# Nanobody recognition of a BrnT family toxin

The surface that this nanobody covers on a bacterial BrnT family toxin is built from β-strands, their adjoining loops and a short stretch of helix. It presents hydrophobic side chains, acidic groups and exposed backbone.

Target sequence: MNFTWNQAKRLANLKKHGLDLADASRVFAGHTLTHPDTRFPYDEALFSTVGLLRVEVEVIAHTETEDAIQVISMRKAERHEREY

Starting nanobody: QVQLQESGGGLVQAGGSLRLSCTTSGFTLALRIKSWFRQAPGEEREFVGAIRKFTGDTDYADSVKGRFTISRDNAKNTFYLQMNSLKTEDTAVYYCAATSLNFPGPITPSDMQYWGQGTQVTVSS

Predicted structure:
């Protein structure tokens, strides 16, 4: 699986959330749950993944093909998002 | 939503071979683990094997290792269970299953989010 990101979005995510999109592959390597992102019904390849970076629960917005994941954003999960 | 449908079940003599297919539809790109389970009458549903999207790794129950093989054809949204050297003990309803959960370690029925309807495999002596 190839992980990619837009460099400008990586820098913006680091400034806004204190999280580096380059670390997303570590989240995907662990325990995760992935759902289609229903906020944008026009793009069926848009997904939201919940997982762990170290000890924190993160939410990653991404696109996906069979061979690649493009990471769009990564943020700490809200209280309701940690339920599953 | 994801839908799964098994096909390829039937009657086969001991020592024979059979290939099951599971066709997936819907939001299939989020699926992380694709699995086969089976259930004989009066028994619990048991793990047979699985394939993992990210690594392509396969895993099998000890009772089927060396005889059963899982493969996939992503262009057809289908994954397979090739069953060789069949024994009467392999008689069961076979289910395909899948989940968008990713995790290491053993795979159980409670880990699966989506299930097929089941297909009967009967191995006669």
């Amino acid at each position: 699986m190839n992980f990619t990101w837009n460099q400008a979005k990586r820098l913006a995510n680091l400034k806004k959330h204190g999280l580096d999109l380059a670390d997303a592959s570590r989240v995907f390597a662990g325990h995760t749950l992935t759902h289609p992102d229903t906020r944008f019904p026009y793009d069926e390849a848009l997904f939201s993944t919940v997982g762990l970076l170290r000890v924190e629960v993160e939410v990653i917005a991404h696109t996906e093909t069979e061979d690649a994941i493009q990471v769009i954003s990564m943020r700490k999960a809200e209280r309701h998002e940690r339920e599953y | 939503q994801v839908q799964l449908q098994e096909s390829g079940g039937g009657l086969v003599q001991a020592g024979g071979s059979l290939r099951l297919s599971c066709t997936t539809s819907g939001f299939t790109l989020a699926l992380r683990i694709k699995s086969w389970f089976r259930q004989a009458p009066g028994e619990e549903r048991e793990f047979v094997g699985a394939i993992r999207k990210f690594t392509g790794d396969t895993d099998y129950a000890d009772s089927v290792k060396g005889r059963f093989t899982i493969s996939r054809d992503n262009a057809k949204n289908t994954f397979y269970l090739q069953m060789n050297s069949l024994k009467t003990e392999d008689t069961a309803v076979y289910y395909c299953a899948a989940t968008s959960l990713n995790f290491p370690g053993p795979i159980t029925p409670s880990d699966m989010q989506y299930w097929g309807q089941g297909t009967q495999v009967t191995v006669s002596s």

Structures and outcomes are computed rather than measured, and each ranking expresses how a structure prediction model judges the interface. Residues are numbered sequentially along each chain, without an antibody numbering scheme. Each design is made from, and compared with, the best so far, called the baseline.

## S100L/F103I

In the nanobody's CDR3 loop, S100 hydrogen-bonds to the backbone of target T34, and F103 rests against target H31. The double mutant ranks higher and becomes the baseline.

Both new residues only graze the target, but nanobody F54 gains a backbone hydrogen bond with target M1, and nanobody P104 meets target G30. The benefit may be indirect, and neither mutation can be credited alone.

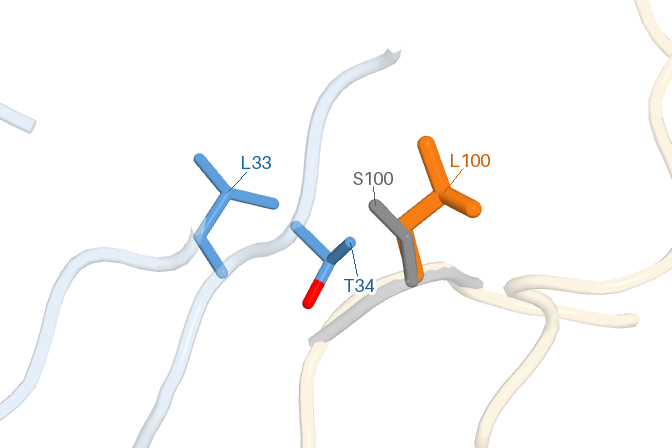
S100L, with the old side chain in gray, the new one in orange, and target L33 and T34 in blue. Only one of the repeated predictions is pictured each time, with dashes for its possible hydrogen bonds; the description keeps to bonds found in a majority of the models.

## I103P

Nanobody I103 only brushes target H31. Proline here is predicted to be strongly deleterious, leaving no reliable binding pose. Its ring restricts the backbone and removes an amide hydrogen, which probably disturbs the shape of CDR3.

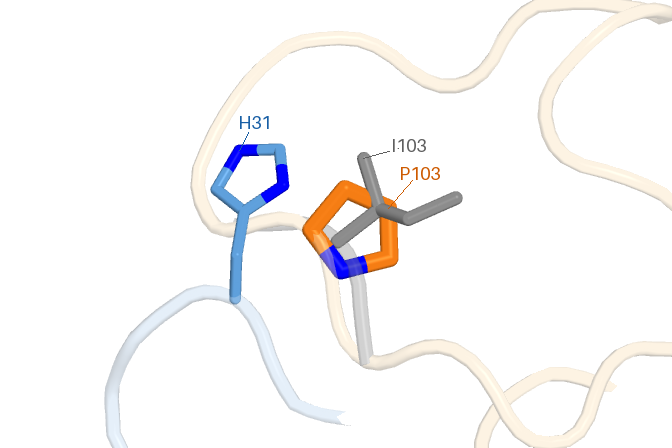
I103P beside target H31.

## L101F/N102D

Nanobody L101 lies against target L33, while its neighbor N102 hydrogen-bonds to the target backbone at F28, G30 and T32. This design ranks far lower, and the model cannot place it with confidence. Aspartate lacks asparagine's side-chain hydrogen-bond donor, and phenylalanine may be too bulky; either could be responsible.

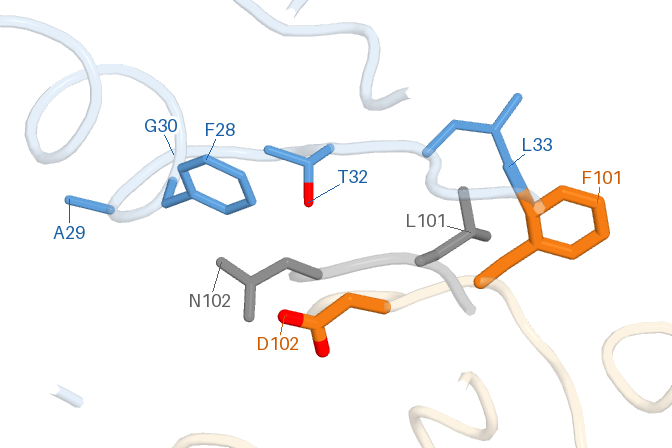
L101F/N102D with target F28, A29, G30, T32 and L33.

## K53A/L100I

K53, in CDR2, forms a salt bridge with target E64, hydrogen-bonds to the backbone of target T65 and touches target M1 and E66. Nanobody L100 skims target T32 to T34.

The pair ranks much worse, with no dependable pose. Losing lysine's charge is a plausible cause, although β-branched isoleucine may contribute.

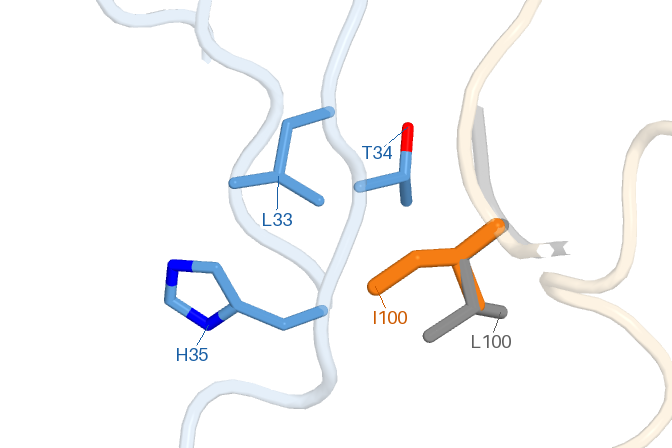
L100I near target L33, T34 and H35.

## P104N

P104, in CDR3, sits against target G30 and H31. With asparagine in its place, the design ranks lower. The new residue hydrogen-bonds to the backbone of target A29, but nanobody F54 loses its bond with target M1. The added polar contact apparently cannot replace proline's packing and rigidity.

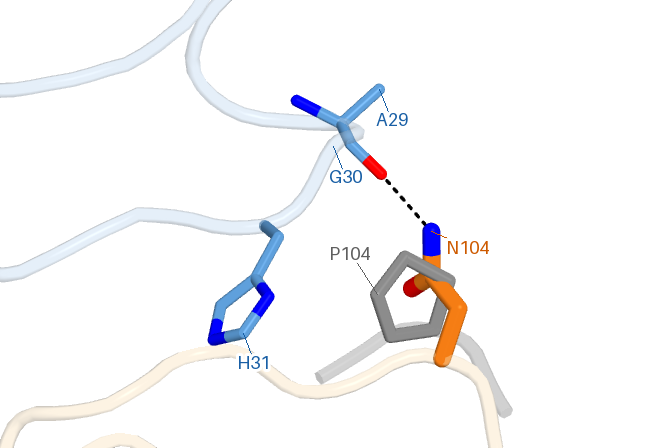
P104N with target A29, G30 and H31.

## N102I

Nanobody N102 ties CDR3 to the backbone of target F28, G30 and T32. Isoleucine is predicted to be highly deleterious, and no convincing complex emerges. A hydrocarbon side chain cannot donate hydrogen bonds, so it would likely leave target backbone groups unsatisfied.

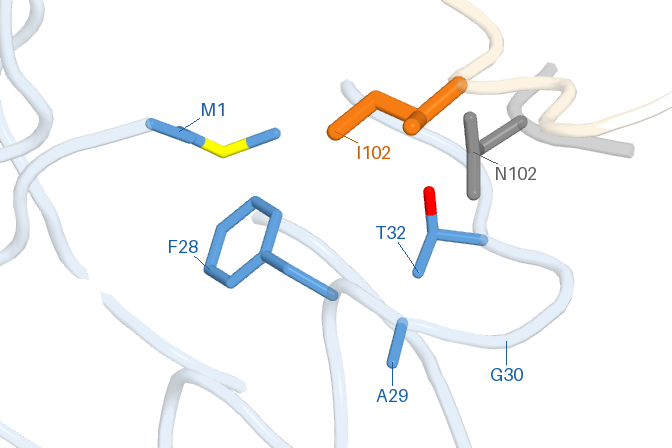
N102I among target M1, F28, A29, G30 and T32.

## K53N/F54W

Nanobody K53 pairs with target E64, while the adjacent F54 contacts the hydrophobic target residues M1, F28 and I69. Changing both gives a far lower ranking and an uncertain pose. Asparagine is short and uncharged, and tryptophan may crowd the hydrophobic patch, but their effects cannot be separated.

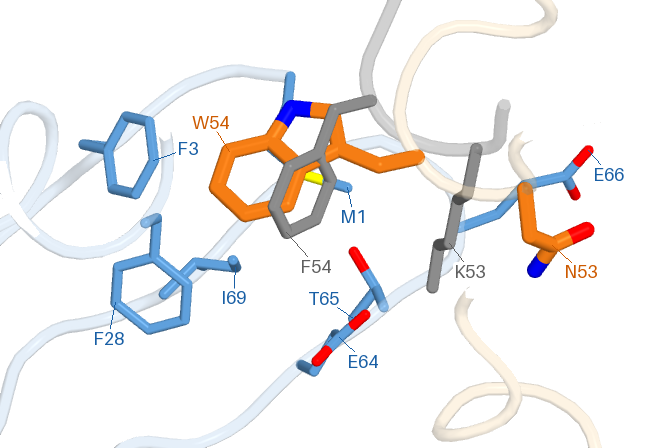
K53N/F54W with target residues including M1, F28, E64 and I69.

## R32K

R32, in CDR1, lies against target T34, hydrogen-bonds to it and forms a salt bridge with target E64. Lysine ranks far worse. The salt bridge survives and nanobody K53 adds packing against target E64, but the contacts with target T34 disappear. Charge alone seems insufficient: arginine's broad guanidinium group can engage several partners at once.

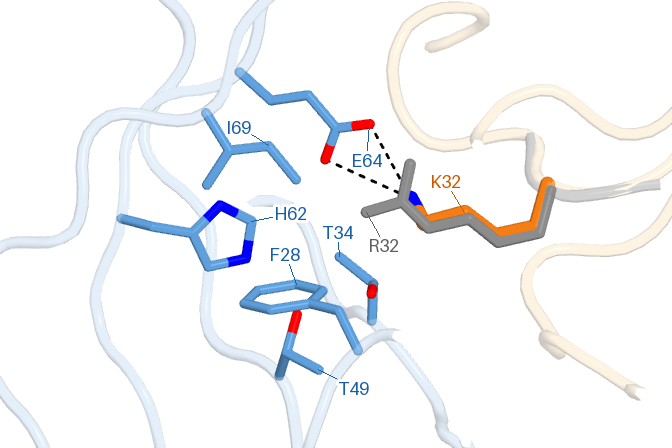
R32K amid target F28, T34, T49, H62, E64 and I69.

## Q113H

Q113, late in CDR3, makes only glancing contact with target L33. Histidine is predicted to be beneficial and is carried forward. It touches the same residue just as lightly, so the contacts do not explain the gain.

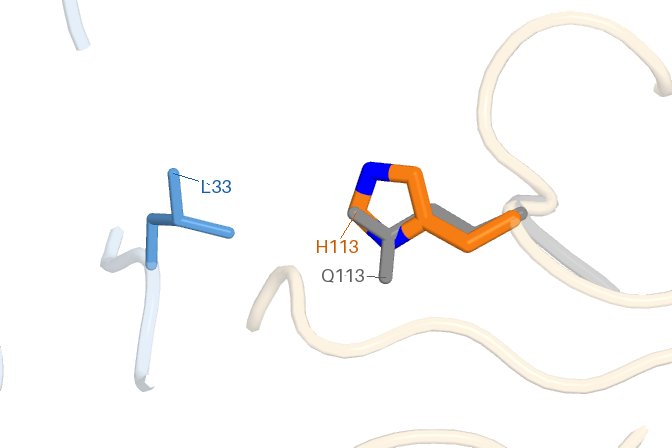
Q113H beside target L33.

## F54L/L100Q

Nanobody F54 contacts target M1, F28 and I69 and shares a backbone hydrogen bond with M1. In the current baseline, nanobody L100 pairs backbone to backbone with target T34. The design ranks better, and both mutations join the baseline.

L54 gives up target I69 but retains the other contacts. Q100 adds a hydrogen bond to the backbone of target T34, as the starting serine did. A polar side chain may suit this exposed strand, though this comparison cannot divide the credit.

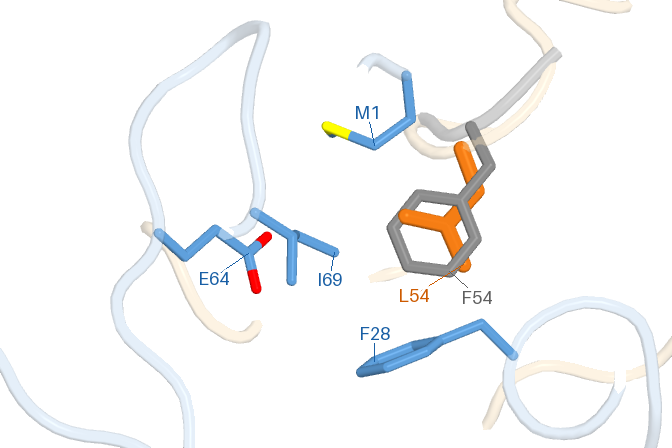
F54L with target M1, F28, E64 and I69.

## K53F

Nanobody K53 still bonds to target E64 and the backbone of target T65, while lying against target M1 and E66. Phenylalanine ranks much lower. It preserves the packing but neither polar interaction, and nanobody L29 loses contact with target T65 and E66. This acidic site appears to need lysine's charged tip.

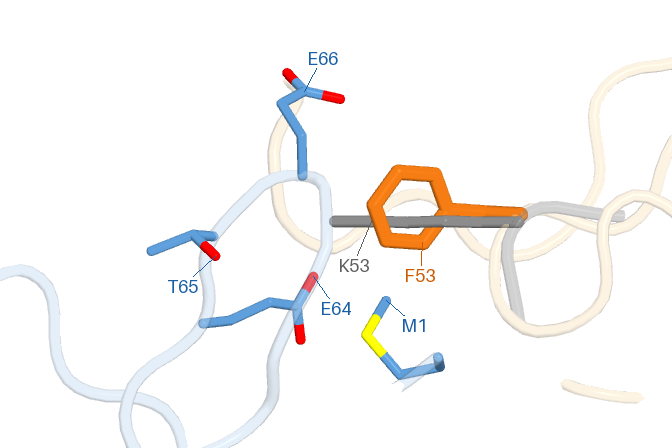
K53F with target M1, E64, T65 and E66.

## L29N/Q100H

L29, in CDR1, nestles against target F47, T65 and E66, and nanobody Q100 hydrogen-bonds to target T34. Together, the mutations are predicted to be deleterious. N29 reaches only target F47, and H100 keeps only the backbone-to-backbone bond. Either loss could account for the decline.

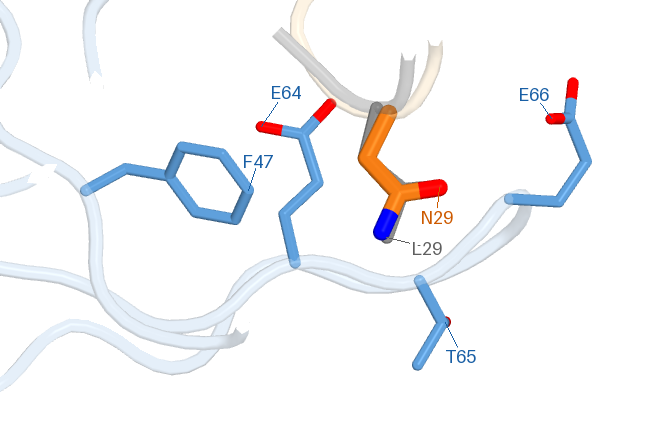
L29N near target F47, E64, T65 and E66.

## K53H/L54M

In CDR2, K53 engages target E64 and T65, and L54 meets target M1 and F28. The combination ranks far worse.

H53 hydrogen-bonds to target E64, but the salt bridge and the bond to target T65 are gone. M54 reaches target I69 yet loses the backbone bond with target M1. Nanobody L29 also parts from target T65 and E66, as with K53F, suggesting that removing lysine is at least partly responsible.

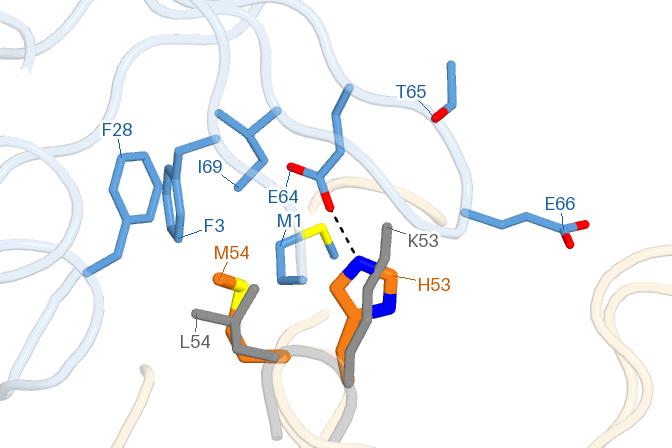
K53H/L54M with target residues including M1, F28, E64, T65 and I69.

## L54H

Nanobody L54 rests on target M1 and F28 and bonds to the backbone of M1. The histidine design ranks lower. Both packing partners remain, but the hydrogen bond is lost. A polar ring probably fits this hydrophobic patch less well than leucine.

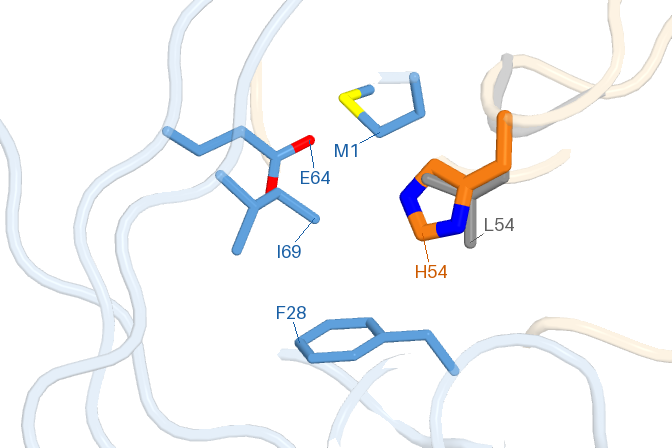
L54H with target M1, F28, E64 and I69.

## F27Y/I103L

F27, in CDR1, leans on target P36, while nanobody I103 grazes target H31. The pair is predicted to be neutral, and the baseline stays. Both new residues reproduce the old contacts, as might be expected of conservative substitutions.

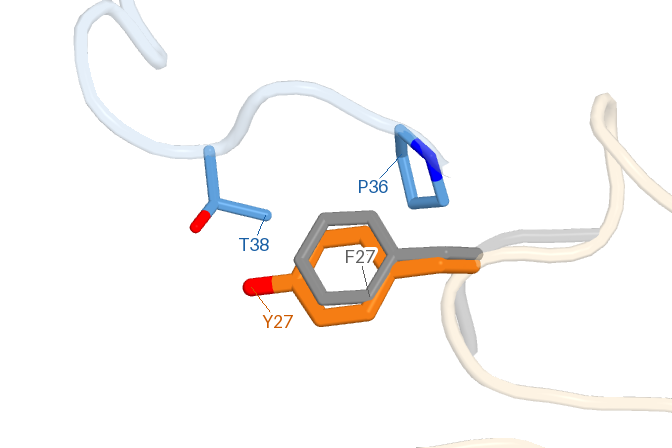
F27Y beside target P36 and T38.

## L54F

This mutation returns nanobody L54, which contacts target M1 and F28, to phenylalanine while leaving Q100 in place. The design ranks worse. The ring regains target I69, but the backbone bond with target M1 is absent.

The comparison isolates a preference for leucine in this background. Phenylalanine does form that bond in some earlier designs, so leucine may simply accommodate it more readily.

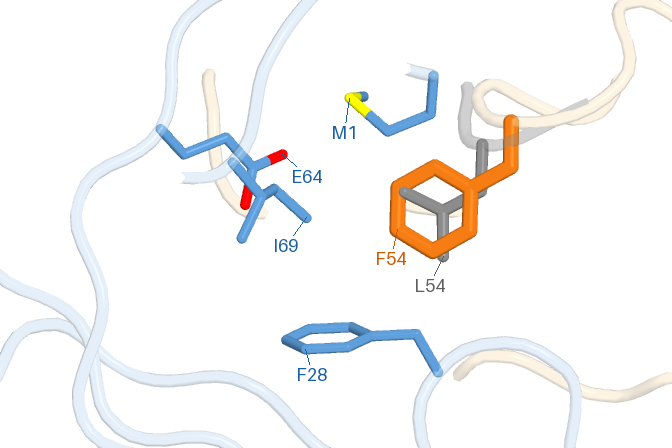
L54F with target M1, F28, E64 and I69.

## The resulting nanobody

The best design carries F54L/S100Q/F103I/Q113H. It ranks far higher than the start, and its interface is predicted with confidence.

Final sequence: QVQLQESGGGLVQAGGSLRLSCTTSGFTLALRIKSWFRQAPGEEREFVGAIRKLTGDTDYADSVKGRFTISRDNAKNTFYLQMNSLKTEDTAVYYCAATQLNIPGPITPSDMHYWGQGTQVTVSS

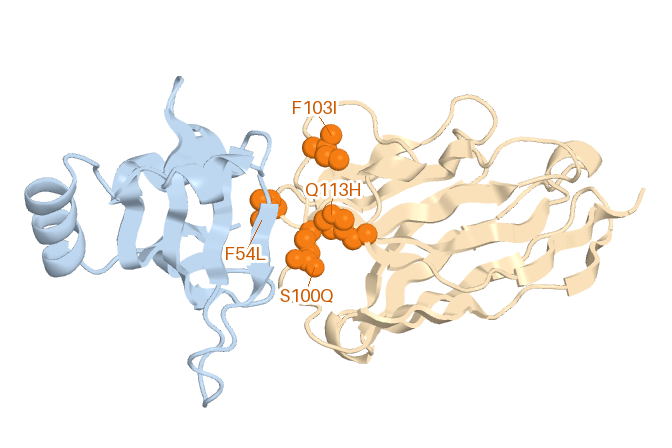
The whole final complex, with the target in pale blue, the nanobody in pale orange and side chains that differ from the start as orange spheres.

## What this target wants from a binder

The predictions favor specific polar side chains at the heart of the interface. Nanobody R32 and K53 both pair with target E64, with arginine also engaging target T34 and lysine the backbone of target T65. Nanobody N102 supplies an amide for the target backbone around F28 and G30. Glutamine at nanobody position 100 adds bonding to target T34, although its individual benefit is unresolved.

Hydrophobic contacts surround these bonds. Leucine is preferred to histidine or phenylalanine at nanobody position 54, and proline to asparagine at 104. The best design also retains L29 against target F47 and L101 against target L33, and has H113, favored for reasons the contacts leave unclear. Nanobody positions 27 and 103 tolerate conservative changes made together.

The predictions argue most strongly against replacing nanobody R32, even with lysine, removing the charge at 53, losing the amide at 102 or placing proline at 103.